Tuning a minibinder against the ATP synthase epsilon chain

The target is the epsilon chain of a sodium-ion-specific ATP synthase from Thermosediminibacteraceae, possibly just one domain of it. The site is a largely hydrophobic face of beta strands bordered by loops.

Target sequence: MTFRFIMFSPSGSVEHDVTKLILPGLEGDIGVLARHAPEIIALRAGRLKVLGNDFEEYYSVGTGLVKVLPRETTVITEYFKRDGA

Starting 93-residue binder: MKKLSKGEREKRKKEFKALLIELLKERGVTEEEIENIPESLFDHAFLVFEGFKKYVIKNFKPKDEEDLEEMGLKFIESLAELIAEVILEVRKQ

Structure prediction before any mutation:
Amino acid sequence: MTFRFIMFSPSGSVEHDVTKLILPGLEGDIGVLARHAPEIIALRAGRLKVLGNDFEEYYSVGTGLVKVLPRETTVITEYFKRDGA
Amino acid sequence: MKKLSKGEREKRKKEFKALLIELLKERGVTEEEIENIPESLFDHAFLVFEGFKKYVIKNFKPKDEEDLEEMGLKFIESLAELIAEVILEVRKQ
Repeated sequence: MTFRFIMFSPSGSVEHDVTKLILPGLEGDIGVLARHAPEIIALRAGRLKVLGNDFEEYYSVGTGLVKVLPRETTVITEYFKRDGA
Repeated sequence: MKKLSKGEREKRKKEFKALLIELLKERGVTEEEIENIPESLFDHAFLVFEGFKKYVIKNFKPKDEEDLEEMGLKFIESLAELIAEVILEVRKQ
């Protein structure tokens, strides 16, 4: 099951349909799947992993906040960069 | 950016929280719902805002204080929208 992933920073945005996210939460890495209950997650600077049906991407991110909804997760961060691009 | 004294940073944090609360109310979040927001979330939102400002100053070189303030306000509005949408979705349950 997929859900929408959207990430914003002052310098741009990315969007994906994804199956799983691994987020750098303040207290440790947090996995997000489709149908995750509504939640606000506090992000620390770190690495964010994005999994889709046929792809896998990594991002370096700054501090931020995450809106988790059952079909959509939105990250606001001070910066992000795709690793290995 | 000059490091603020503890008193100055606490004043700025209170001002930020007040503005964020005002923006949450504008988006339909009730006083009761705001009272249920953990203080730690407001504290972290302030850290994110501080990081945003440092990044903008370094990378976008705002023309003056008013330009930086405008960029900051738009960012706080985005934080408010993000928080409000979660609270309103929780309300539906």

The binder lays helix 3 across target I40, L65 and P10, and helix 4 along I76, K67 and P38. All structures and outcomes here are computed, with no affinity measurements behind them. Each step mutates the current lead, initially this starting binder.

We begin on helix 3 with L47M, V48A and V56L, a combination predicted to be severely damaging. M47 leans more fully against target T63, and L56 keeps P10, but A48 loses G64. Binder H44 slips from target L65 toward T63 as L79 and I83 move onto L65. Shortening residue 48 may unsettle the helix, though these shifts hardly explain so large a loss.

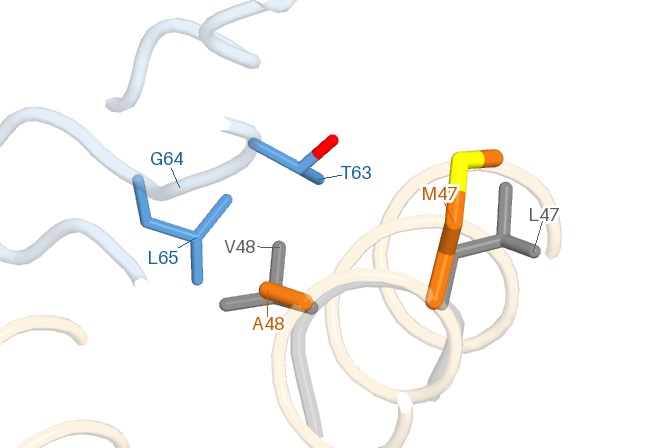
V48A and L47M near target T63, G64 and L65, with old side chains gray, new ones orange and target residues blue. Throughout, dashed lines are the polar contacts of just the one model drawn; some don't hold up in repeat predictions, and the text doesn't count them.

L41I and F52H on helix 3, with E85K on helix 4, are also predicted to be very damaging. No reliable placement emerges. The original residues touch target I40, P10 and K67 respectively, and replacing a salt bridge to K67 with a like charge is a plausible culprit.

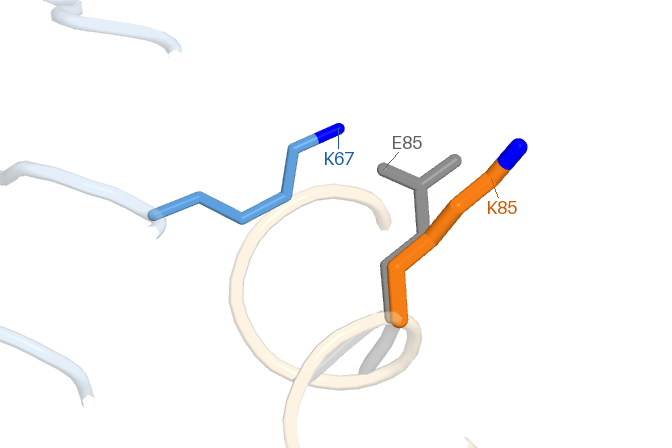
E85K beside target K67.

Next come I83L on helix 4 and Q93F at the C terminus, for which the prediction is damaging. L83 still meets target I40, but F93 gives up the glutamine's contact with P38, perhaps leaving a greasy ring exposed.

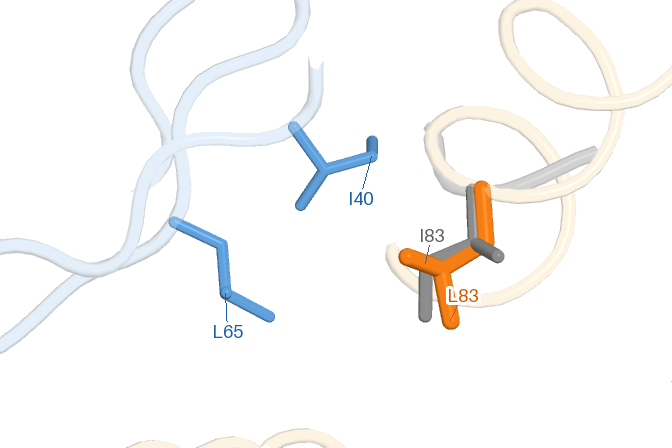
I83L with target I40 and L65.

H44N on helix 3 and F75L on helix 4 are predicted to be damaging. The histidine rests against target L26, A42 and L65 while hydrogen bonding to the backbone of L43 and G64; the smaller asparagine keeps only A42 and the G64 bond. L75 also lets go of target I76, so both sites probably suffer from lost bulk.

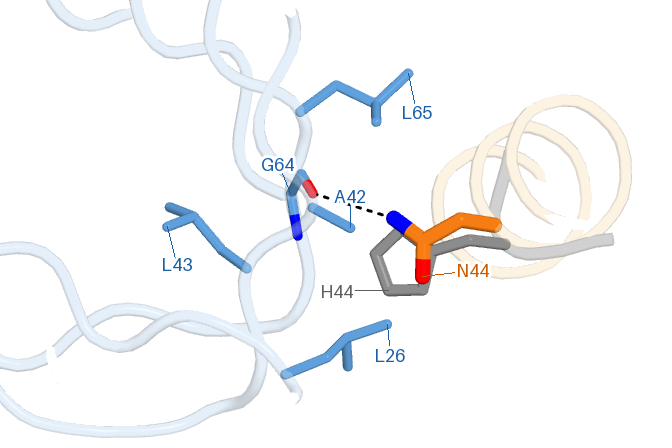
H44N among target L26, A42, L43, G64 and L65.

E85D and V90I, both on helix 4, are predicted to be advantageous and enter the current lead. D85 preserves the salt bridge to target K67, and I90 stays against P38. With the partners unchanged, the gain may reflect a less flexible acid or slightly fuller coverage of the proline.

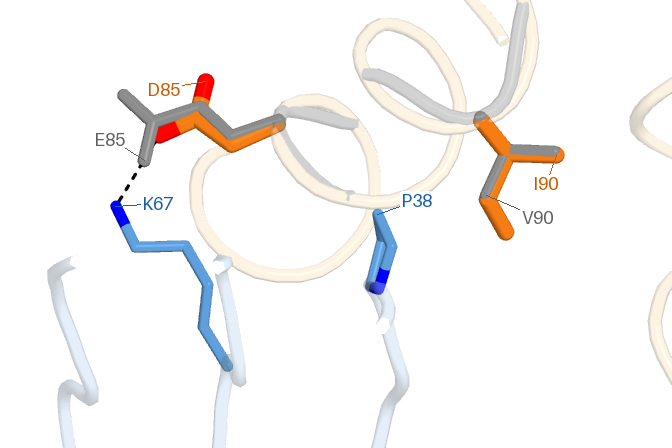
E85D and V90I with target K67 and P38.

At the end of helix 4 and just beyond, E89D with Q93R is predicted to be strongly damaging. D89 retains target P38 and L69, and R93 retains P38, so the contacts offer no explanation.

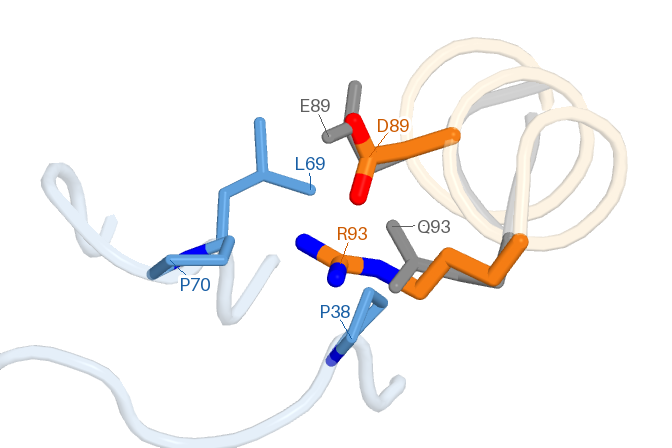
E89D and Q93R near target P38, L69 and P70.

The prediction for Y55W on helix 3 with V86R on helix 4 is severely damaging. The binder no longer docks convincingly. Y55 normally lies against target P10 and Y79, while V86 nestles among P38, E39, I40 and K67, where a long cation seems hard to accommodate.

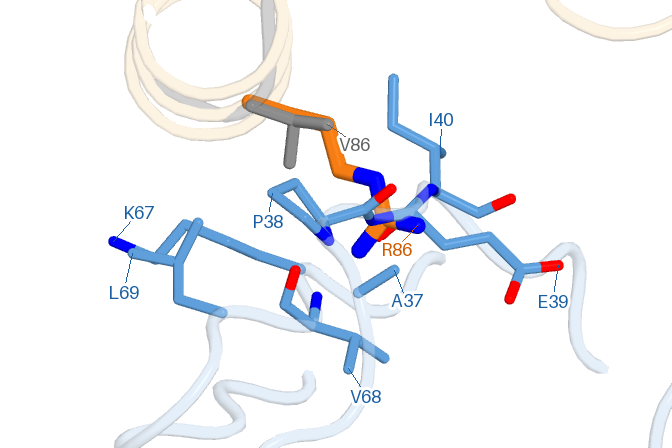
V86R overlaid on the lead's pose, near target P38, E39, I40 and K67.

S5T, F60I and F75W together are predicted to be tolerated, with no real change, and are not kept. Loop residue 5 stays off the target. On helix 3, I60 holds target P10 but loses S11, while W75 extends from I76 to S9 and P10, so the effects may cancel.

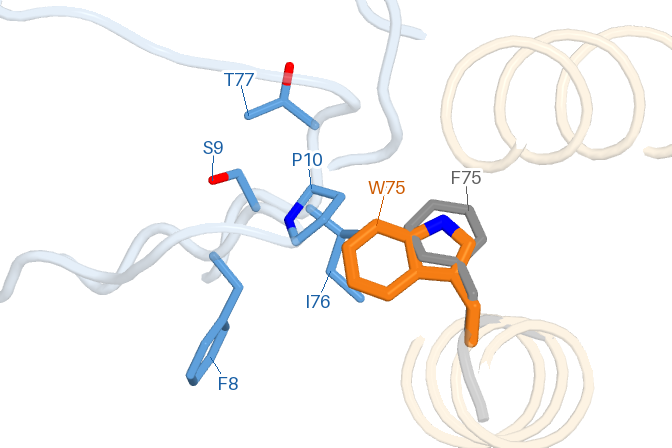
F75W beside target S9, P10 and I76.

L82I and V86E, a turn apart on helix 4, are predicted to be heavily damaging. The model finds no dependable pose. In the lead, L82 covers target L65, V66, K67 and I76. Branching may spoil that fit, and the valine's site again receives a charge, now an acid next to target E39.

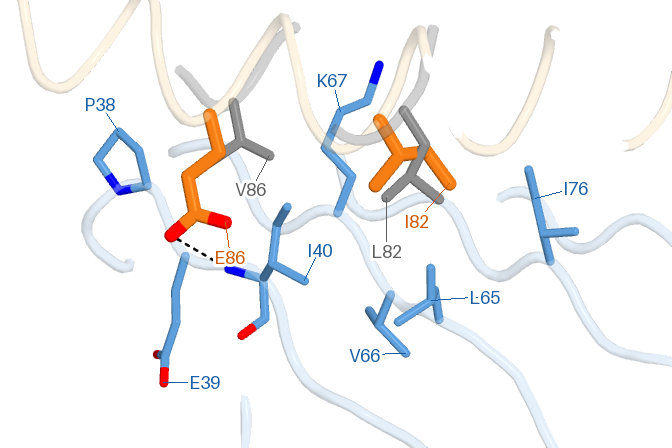
L82I and V86E facing target P38, E39, I40, L65, K67 and I76.

L82H with Q93M is predicted to be damaging. H82 trades target L65 and V66 for F8 and T74, and binder I83 loses target I40, while M93 keeps P38. The polar ring appears to suit the hydrophobic center poorly.

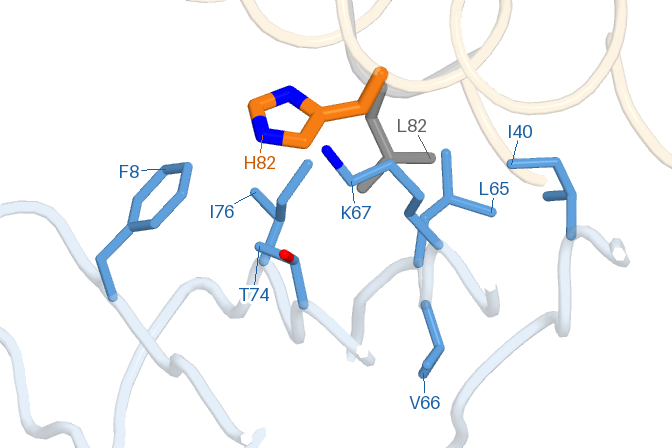
L82H among target F8, L65, V66, K67, T74 and I76.

Back on helix 3, F52R and Y55G are predicted to be damaging. The aromatic rings cover target P10, with Y55 also reaching Y79, whereas their replacements merely graze the surface. Binder F60 loses P10 too. New contacts, including a salt bridge from binder K54 to target E78, apparently cannot compensate.

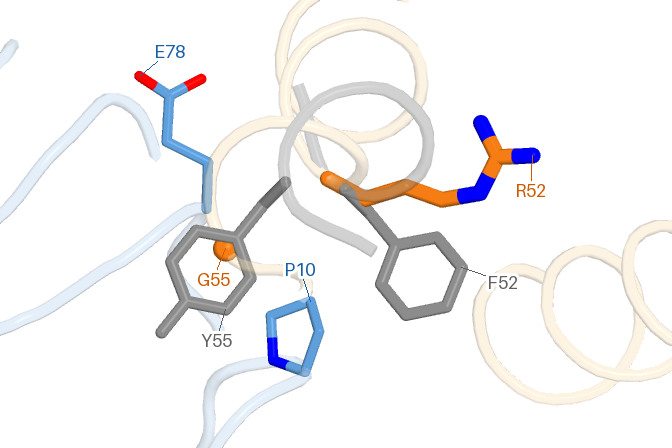
F52R and Y55G near target P10 and E78, with the old binder overlaid on the new pose.

For V56A on helix 3 with L82W, the prediction is very damaging. A56 falls short of target P10. W82 adds target T74 and V75, yet binder Y55, I83 and D85 lose packing against Y79, I40 and K67 respectively, suggesting that the indole props the surfaces apart.

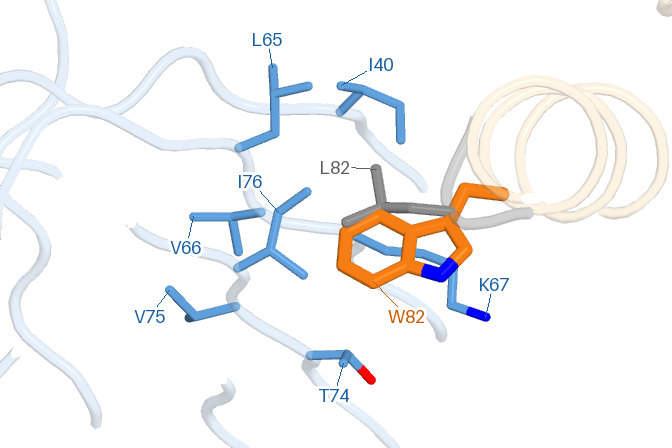
L82W against target L65, V66, K67, T74, V75 and I76.

H44Y paired with F75W is predicted to be damaging. Y44 keeps the hydrogen bond to the target L43 backbone but loses the G64 bond and the L65 contact. W75 spreads over target S9, P10, I76 and T77. Since it was part of a tolerated step, suspicion falls on the tyrosine.

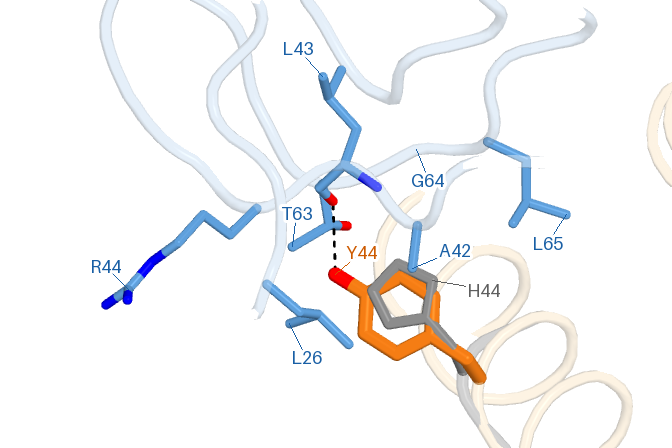
H44Y near target L26, A42, L43, G64 and L65.

On helix 4, L79R and I83K are predicted to be severely damaging. No credible complex forms. These positions face target I76 and I40, and burying positive charges against such hydrophobic residues is likely to be costly.

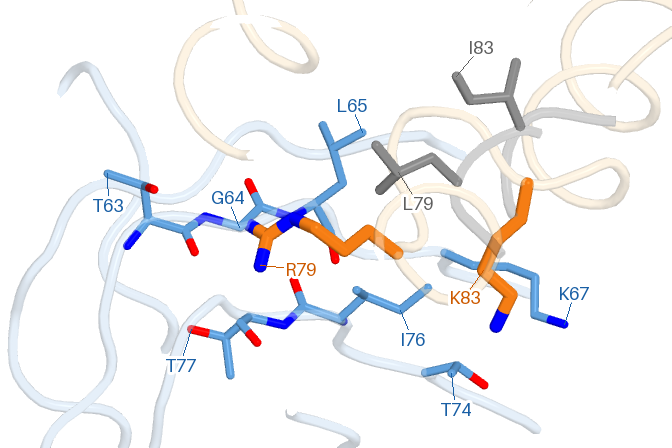
L79R and I83K overlaid on the lead's pose, near target L65, K67 and I76.

F52M and F60I on helix 3, plus S78Q on helix 4, are predicted to be advantageous and are carried forward. M52 keeps target P10 and adds E78, I60 holds both P10 and S11, and Q78, like the serine, only brushes I76. Binder L41 gains target L65. Flexible methionine may let the helix settle better, but no mutation is isolated.

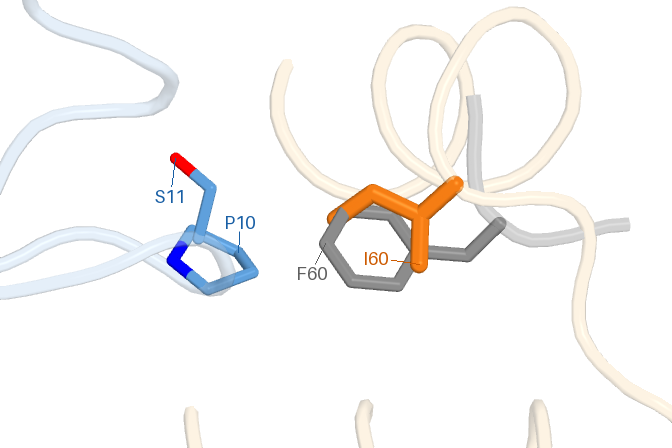
F60I beside target P10 and S11.

F75W and Q78M are predicted to be advantageous, and both join the current lead. W75 keeps target P10 but releases I76, which binder M52 now reaches. Where glutamine only skimmed I76, M78 sits against both it and target F8. Filling that hydrophobic patch is a likely benefit, though the tryptophan may contribute.

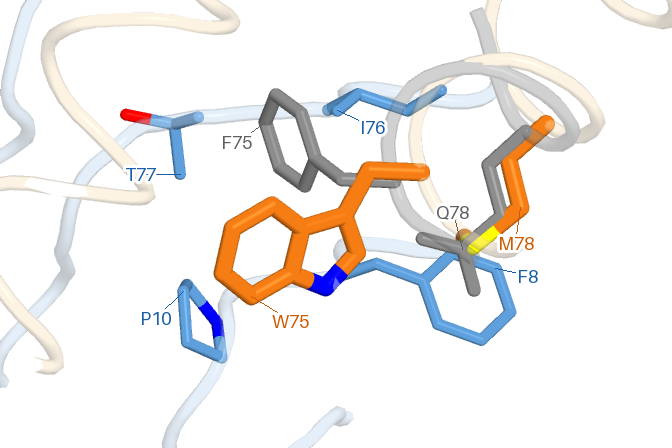
F75W and Q78M with target F8, P10, I76 and T77.

M52I with D85Q is predicted to be tolerated, leaving the current lead in place. I52 keeps target P10 and exchanges I76 for E78, while W75 picks up S9 and I76. Q85 replaces the salt bridge to target K67 with a hydrogen bond, suggesting that a neutral polar partner can suffice.

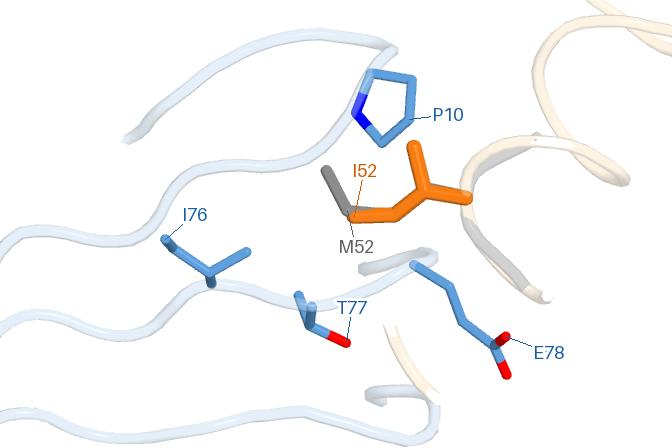
M52I near target P10, I76, T77 and E78.

V48A and I60V, both on helix 3, are predicted to be damaging. A48 still touches target T63 and G64, but V60 loses P10 and S11, and binder L41 loses target L65. The shorter side chains probably leave the helix less well seated.

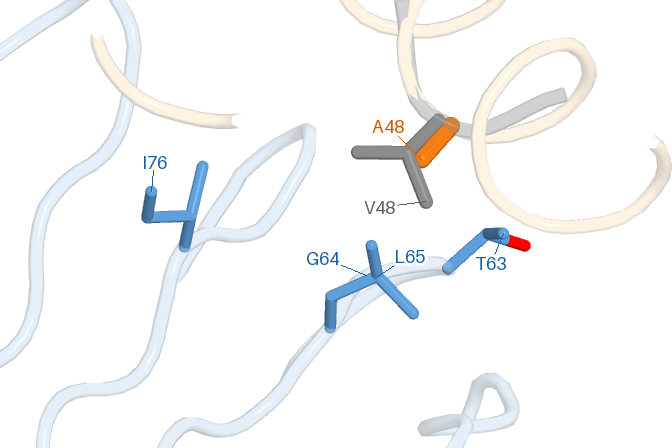
V48A near target T63, G64, L65 and I76.

The best design therefore carries F52M, F60I, F75W, S78M, E85D and V90I. It is predicted to be far better than the start, with a confidently modelled interface.

Final sequence: MKKLSKGEREKRKKEFKALLIELLKERGVTEEEIENIPESLFDHAFLVFEGMKKYVIKNIKPKDEEDLEEMGLKWIEMLAELIADVILEIRKQ

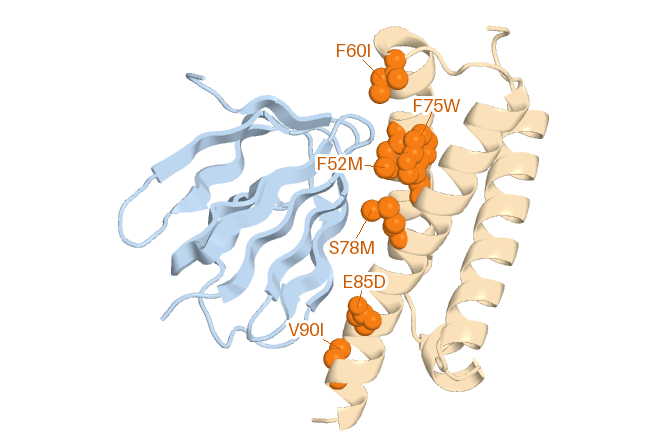
The final complex, with the target pale blue, the binder pale orange and side chains changed from the start as orange spheres.

The predictions favor a snug aliphatic center: binder L41, L79, L82, I83 and V86 over target I40, L65, I76 and the stem of K67, with V48 against T63 and G64. Binder H44 is preferred to asparagine or tyrosine, apparently because it combines packing with backbone hydrogen bonds to target L43 and G64.

Around target P10, they favor substantial hydrophobic side chains at binder 52, 56, 60 and 75, with Y55 against target Y79 and M78 against F8. Target K67 suits an acid, or perhaps an amide, at binder 85, and target P38 suits binder E89 and I90. They argue against charges in the center, rings at binder 82, lysine at 85 and trimming the side chains along helix 3, although each of these lessons comes from mutations made in combination.